Engineer: The target is an SMI1 / KNR4 family protein from Gimesia chilikensis.

Target sequence: MRDLSTLGFTQIREVCELSVLTGEQQFKLPDDYLIFLSYEPPEDLNLSFKFIESTTSQEWEGQVIEFLHYTASDINQAVVAVPDNPERILLPISVDAGGNYSYMDLTSASKQIIDVGYETGAISFLAETFGDFIDMLQVEDE

Starting minibinder: MNEDEKRLIRANIKAYKKDSKKMKEVLPEEEFKPLSDLMEKLIKIYENDDYESFTDEDKEMLEKARKTHRKFYRKPVKR

Predicted starting complex, target first:
Amino acid sequence: MRDLSTLGFTQIREVCELSVLTGEQQFKLPDDYLIFLSYEPPEDLNLSFKFIESTTSQEWEGQVIEFLHYTASDINQAVVAVPDNPERILLPISVDAGGNYSYMDLTSASKQIIDVGYETGAISFLAETFGDFIDMLQVEDE
Amino acid sequence: MNEDEKRLIRANIKAYKKDSKKMKEVLPEEEFKPLSDLMEKLIKIYENDDYESFTDEDKEMLEKARKTHRKFYRKPVKR
Repeated sequence: MRDLSTLGFTQIREVCELSVLTGEQQFKLPDDYLIFLSYEPPEDLNLSFKFIESTTSQEWEGQVIEFLHYTASDINQAVVAVPDNPERILLPISVDAGGNYSYMDLTSASKQIIDVGYETGAISFLAETFGDFIDMLQVEDE
Repeated sequence: MNEDEKRLIRANIKAYKKDSKKMKEVLPEEEFKPLSDLMEKLIKIYENDDYESFTDEDKEMLEKARKTHRKFYRKPVKR
């Protein structure tokens, strides 16, 4: 994972363990995301990424204007499921100005980062890890 | 309204101020007008710290506007 200070983030707390508890299941969050949670974001964020959208197999562009941060007190309430794949447990990790989220798939082996099409529910791969997702982001002009 | 929701409102206002002319050029008037009306109201709510003025009707307009916004910000790369 790239140095978050190059994106304007400032480390303001110690790295702590965090897990999602849902029913009888426990999902430990990956170390790169835990390191990220020790940082405070800059006031204004405008990042972009490119990915292959699964229903068209074409290159699409996405945006990040905010990353979602969690503590033990709120993370369990944040997870969602996809209707067509109810076994997947997804944690929202970023959002754009249009309300499109990127998700960490907690049920995947690598905790992969995915896009879920709002209208279609179609899953598109973004990155194998949270750190790889951070590494693919580009700063946009304001 | 919680801090996450307030951050999203700020981000949407910033994006709208930056992109509203482009949105007007590419969106049908029937889609753009509800979006612009909502964004102008959110700007006033944000500037006046008046989140209590957010009504159920505003919530309905937000849902319409979010469908339009989602298409604008998550889209194929043009070549």

Analyst: None of these binders has been made or assayed, so every structure and binding outcome is a prediction.

Engineer: The first design is Y73M/R74Y, in the binder's C-terminal loop. What happens?

Analyst: It is predicted to bind worse. Binder Y73 rests against target Q63, A97 and G98, while binder R74 lies against target F51 and W60 and forms salt bridges with D96 and D115. The variant has no reliable pose. Losing those charge pairs may matter, but the changes aren't separated. The starting sequence remains our template.

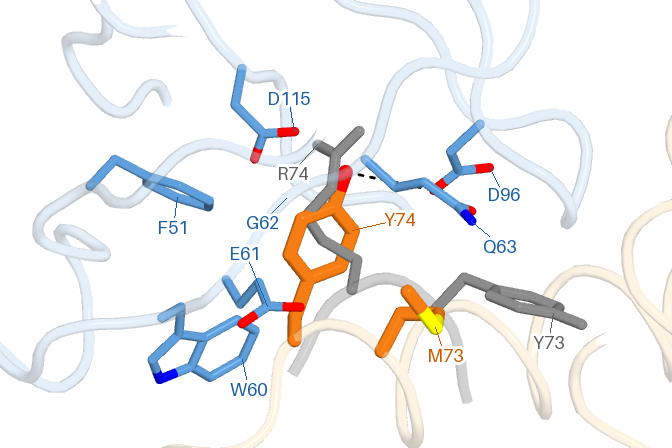
Y73M/R74Y near target W60, Q63, D96 and D115, with old side chains gray, new ones orange and target residues blue. In every panel, a dashed line is a polar contact in that particular model; the text counts only contacts that most of the models share.

Engineer: What about K71N/P76F/V77R?

Analyst: Predicted binding is reduced. In the template, K71 on helix 3 pairs with target E119, P76 leans on target W60, and V77 lies along a target strand, hydrogen bonding backbone to backbone with E59. The variant can't be placed with confidence, and any of the three changes could be responsible.

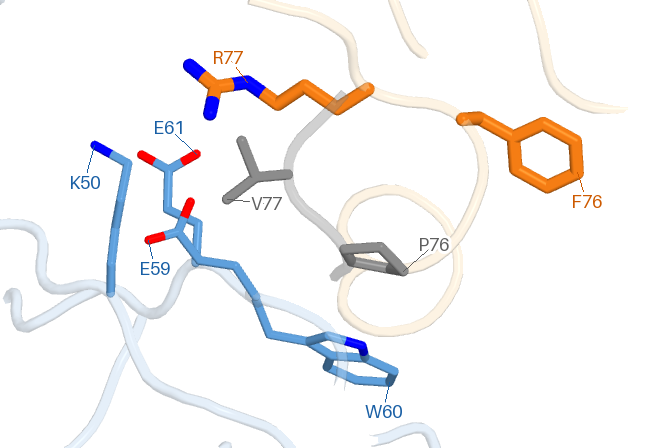
P76F and V77R laid onto the template's pose, beside target K50, E59, W60 and E61.

Engineer: And S20A, in helix 1?

Analyst: Predicted binding is essentially unchanged. Neither serine nor alanine keeps a steady contact with the target, so the hydroxyl seems to offer the interface little. The template keeps S20.

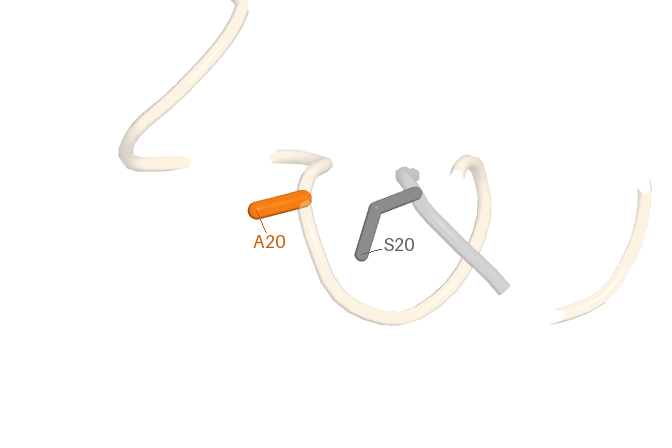
S20A, with no target residue close enough to draw.

Engineer: How does Y73M/V77I fare in the loop?

Analyst: It comes out about level in the prediction and isn't kept. Binder M73 touches target D96 and A97, giving up the tyrosine's contacts with Q63 and G98, while binder R70 gains a hydrogen bond to the backbone of target G98. Isoleucine, branched and hydrophobic like valine, preserves the contacts at position 77. Since methionine is tolerated here, R74Y becomes the likelier cause of the first design's setback.

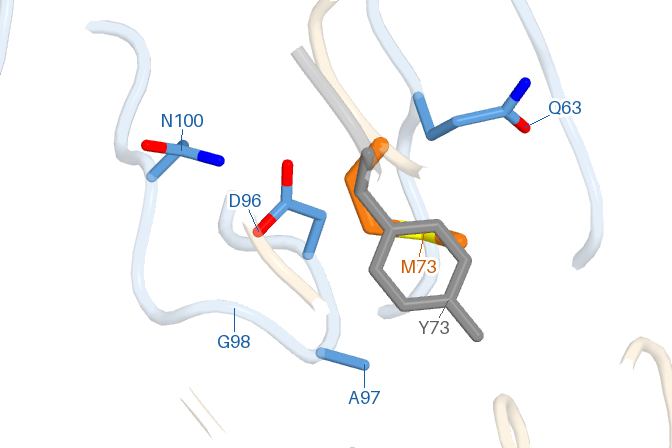
Y73M near target Q63, D96, A97 and G98.

Engineer: What does K14G do in helix 1?

Analyst: Predicted affinity stays about the same. The binder loses the lysine's contact with target D44, and its Y73 picks up one with target D96. The lysine appears to contribute little, though it stays in the template.

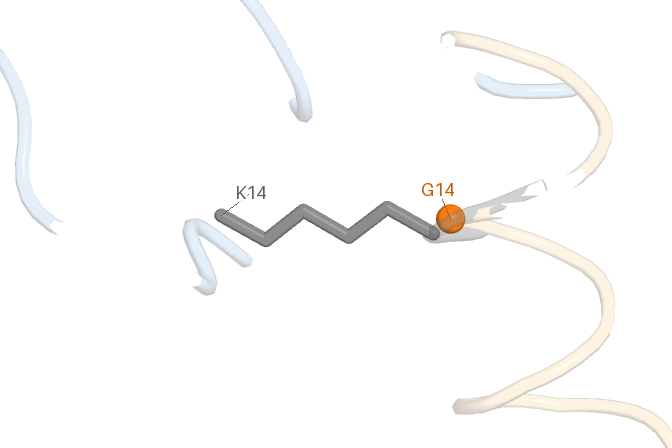
K14G, with the old binder laid onto the new pose and no target residue near enough to draw.

Engineer: And R66Q, in helix 3?

Analyst: The modelled interface is about as good as before. The arginine only grazes target G98 and G99, whereas glutamine hydrogen bonds to the G98 backbone. Binder Y73 again reaches target D96. These contacts bring no clear gain, so R66 stays.

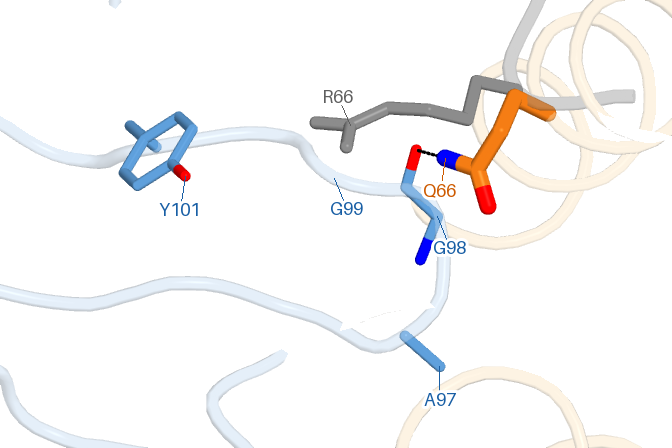
R66Q beside target A97, G98, G99 and Y101.

Engineer: Next is H69M/R74N/V77A, spanning helix 3 and the loop.

Analyst: That comes out behind in the prediction, with no dependable pose. The template's H69 touches target G98. Asparagine can't reproduce binder R74's salt bridges, and alanine offers less surface than valine to target K50 and W60. Either loss is a plausible cause, but neither is isolated.

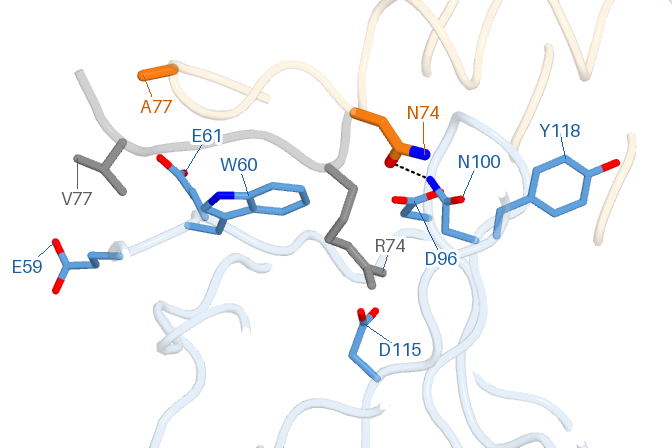
R74N and V77A near target E59, W60, D96 and D115.

Engineer: What about L8F/N12K/R74N?

Analyst: Predicted affinity decreases. On the template's helix 1, L8 has no lasting target contact and N12 just brushes target A97. The variant's placement is uncertain. R74N removes the most contact and is shared with the previous design, which makes it the main suspect without proving the case.

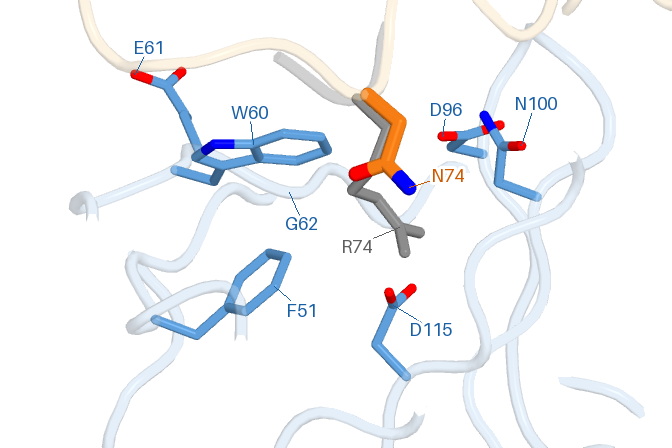
R74N among target F51, W60, D96, N100 and D115.

Engineer: And P76N alone?

Analyst: The modelled interface deteriorates, and no convincing pose remains. Proline sets its ring against target W60 and restricts the binder's backbone. A polar, more flexible asparagine may supply neither the packing nor the loop shape.

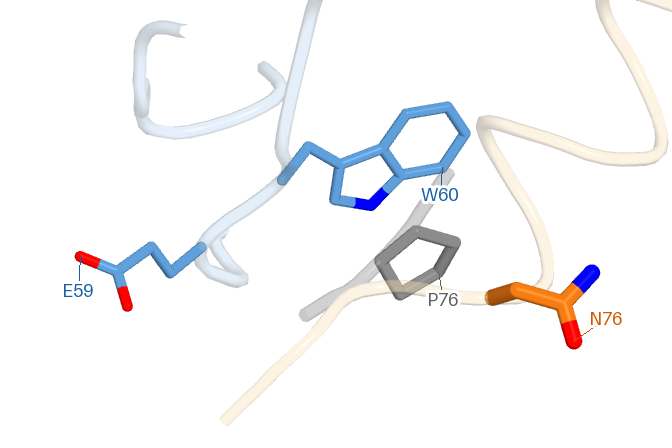
P76N laid onto the template's pose, next to target E59 and W60.

Engineer: Does R79H, at the binder's C-terminus, matter?

Analyst: It is predicted to bind about equally well. Arginine has no steady partner, and histidine only skims target E59, so this position seems peripheral. The change isn't carried forward.

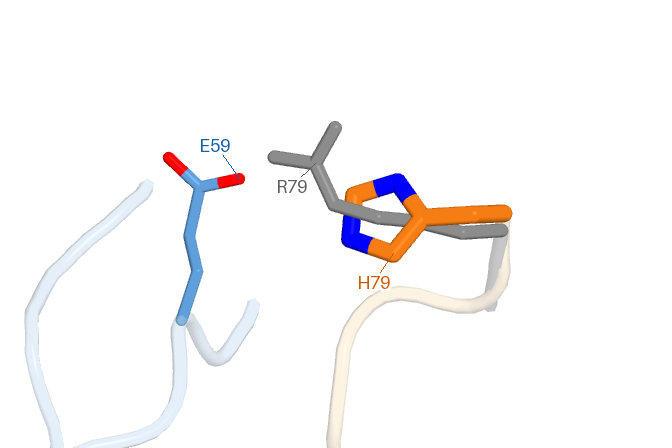
R79H near target E59.

Engineer: What happens with P76L?

Analyst: Predicted binding is reduced, and the binder has no reliable placement. Leucine is hydrophobic, yet it doesn't stand in for proline against target W60. Together with P76N, this suggests that the ring's shape or its hold on the backbone is what counts.

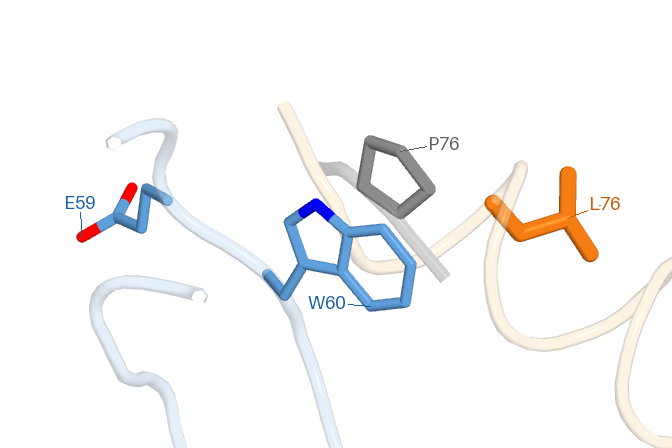
P76L laid onto the template's pose, beside target E59 and W60.

Engineer: How about K14I/R70L, in helices 1 and 3?

Analyst: Predicted affinity increases greatly, and this becomes the template. The pose shifts. Binder position 14 leaves target D44 for I65 and E66, where isoleucine finds nonpolar surface. Binder L70 rests on target G98, giving up the arginine's hydrogen bonds with N100 and Y118.

Elsewhere, binder D4 hydrogen bonds to target Y101, and binder R7 and R10 settle against target L68 and E66 respectively. Binder Y73 loses target A97, and binder R74 loses target F51 and the D96 salt bridge. The two hydrophobic side chains may seat the helices better, but neither can take the credit alone.

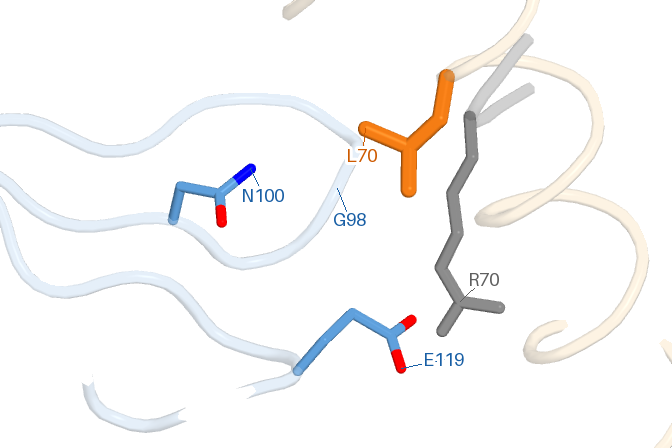
R70L near target G98, N100 and E119, with the old binder laid onto the new pose.

Engineer: On that template, what does A11Q do?

Analyst: It is predicted to bind far worse. Binder A11, on helix 1, lightly touches target I65, V95, D96 and A97. No trustworthy pose emerges for glutamine, which may be too long or too polar for this partly hydrophobic spot.

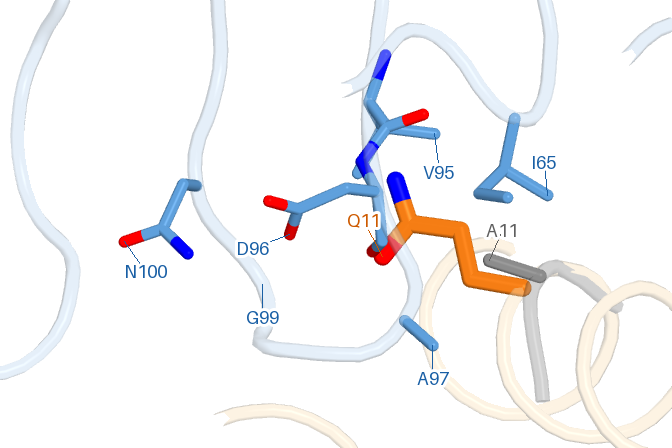
A11Q laid onto the template's pose, facing target I65, V95, D96 and A97.

Engineer: And R74H, back in the loop?

Analyst: The modelled interface improves greatly, so H74 joins the template. Histidine keeps the contacts with target W60 and N100, reaches F51, and replaces the D115 salt bridge with a hydrogen bond and close packing. Its backbone bonds to that of target E61, where the arginine's bonded to Q63. Binder L70 also gains contact with target E119.

A salt bridge is evidently not required here. A compact ring that also hydrogen bonds may fit where tyrosine is too large and asparagine offers too little surface, although those two came with other changes on the earlier template.

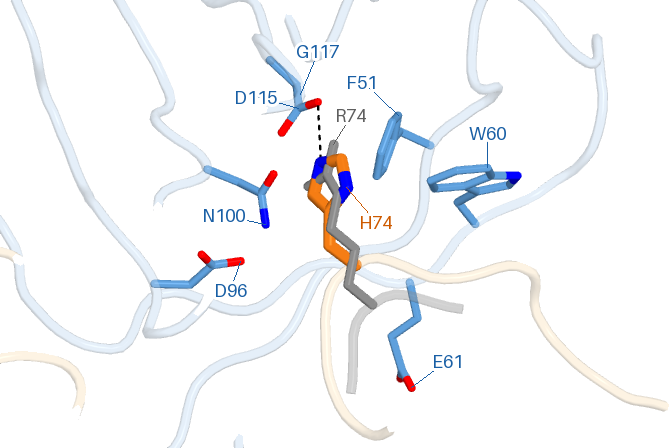
R74H among target F51, W60, E61, N100 and D115.

Engineer: What about A11V/K18Y/H69M?

Analyst: It comes out ahead in the prediction, and all three changes are carried forward. Binder V11 nestles against target I65, D96 and A97, which alanine only brushed. Further along helix 1, Y18 trades the lysine's hydrogen bond to the backbone of target L45 for contact with N46 and E142. Binder M69 touches target A97, as histidine did.

Binder R7 gains a salt bridge with target E66 and contact with V95. Meanwhile, binder D4 and R7 let go of target Y101, and binder R10 loses its packing against target E66. Fuller filling at position 11 could explain the gain, but no design isolates it.

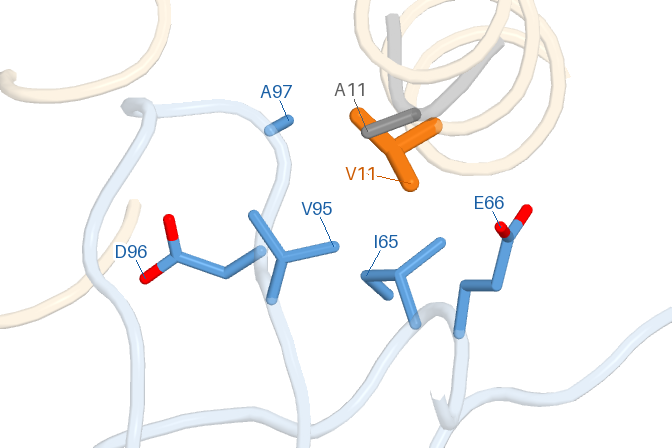
A11V facing target I65, V95, D96 and A97.

Engineer: How does R10K/Y73L fare?

Analyst: Predicted affinity decreases sharply, leaving no dependable pose. The template's R10, on helix 1, forms a salt bridge with target E66, and its Y73 lies against target Q63 and A97. Lysine keeps the charge but has different reach and hydrogen bonding, while leucine lacks the aromatic ring. Either could matter.

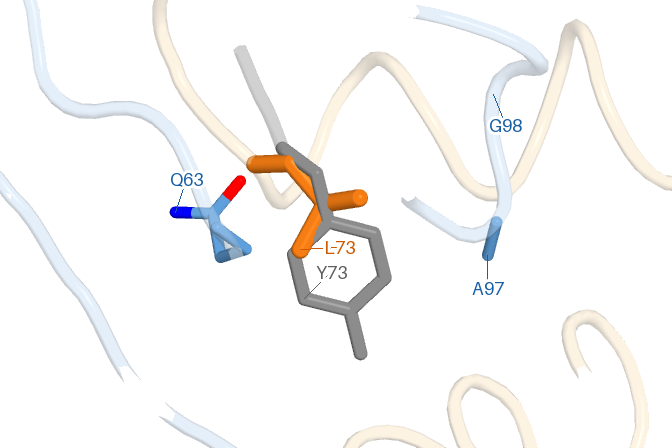
Y73L laid onto the template's pose, near target Q63, A97 and G98.

Engineer: And I14Y/K75D?

Analyst: That falls far behind in the prediction and can't be placed reliably. Binder I14 sits against target I65, where tyrosine may be too bulky. Binder K75 bonds to target E61 through the backbone, which aspartate could also do, but its negative charge may be repelled by that acidic strand. The two effects can't be separated.

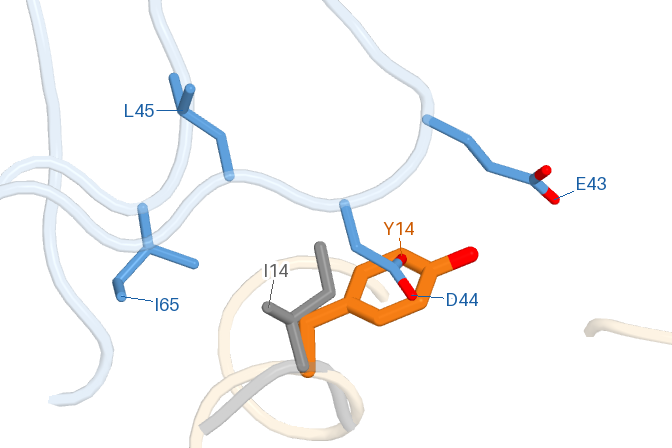
I14Y laid onto the template's pose, near target E43, D44, L45 and I65.

Engineer: What does R10E/R66Y/K75R do?

Analyst: The modelled interface deteriorates badly, with no credible pose. In this template, R66 hydrogen bonds to the backbone of target G98, touches Y118 and forms a salt bridge with E119, a charge pair tyrosine can't make. R10E puts a negative charge opposite target E66. K75R preserves charge and looks milder, but its share is unknown.

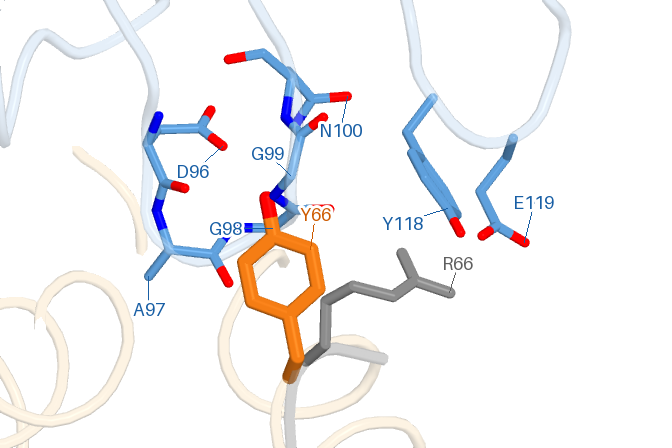
R66Y laid onto the template's pose, near target G98, Y118 and E119.

Engineer: And R10Q by itself?

Analyst: It is predicted to bind much worse, and its placement is uncertain. Neutral glutamine can't form the salt bridge with target E66. As the only change, it points to that pairing being important, and it suggests that replacing R10 also hurt the designs containing R10K and R10E.

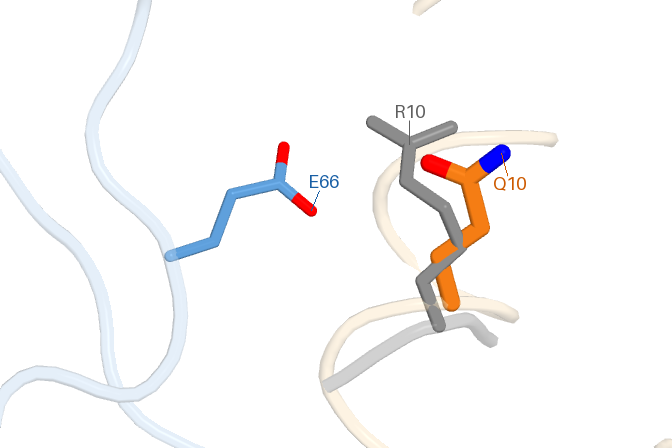
R10Q laid onto the template's pose, opposite target E66.

Engineer: Which design is best overall?

Analyst: The one carrying A11V/K14I/K18Y/H69M/R70L/R74H. It is predicted to bind far better than the start, with a confidently modelled interface.

Final sequence: MNEDEKRLIRVNIIAYKYDSKKMKEVLPEEEFKPLSDLMEKLIKIYENDDYESFTDEDKEMLEKARKTMLKFYHKPVKR

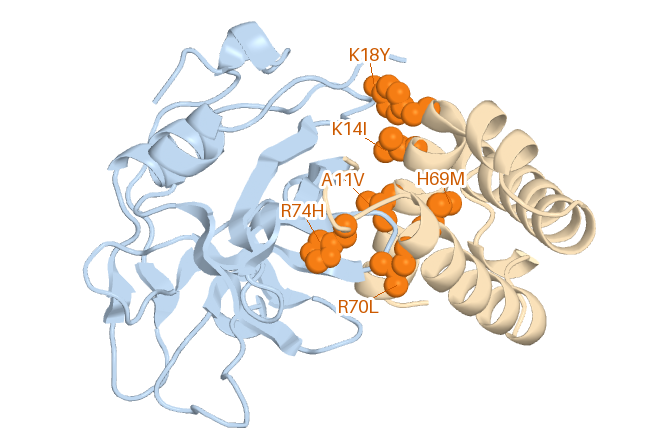
The final complex, with the target pale blue, the binder pale orange and side chains that differ from the start as orange spheres.

Engineer: So what does this target want from a binder?

Analyst: On binder helix 1, the predictions favor arginines at 7 and 10 facing target E66, with the direct evidence at 10, and compact branched hydrophobic residues at 11 and 14 against target I65. On helix 3, they favor nonpolar M69 and L70 over target A97 and G98, with binder R66 reaching target E119. These hydrophobic residues, like binder Y18, arrive in combinations, so their individual worth is uncertain.

In the binder's loop, they favor histidine at 74 beside target W60 and D115, proline at 76 against W60, and valine or isoleucine at 77, with backbone hydrogen bonds to target E59 and E61. Binder Y73 covers target Q63 and A97, though methionine is tolerated on the starting template.

The predictions argue against replacing binder R10 or P76, or putting glutamine at 11. Less certainly, they disfavor a bulky ring at 14 and negative charge facing the target's glutamates.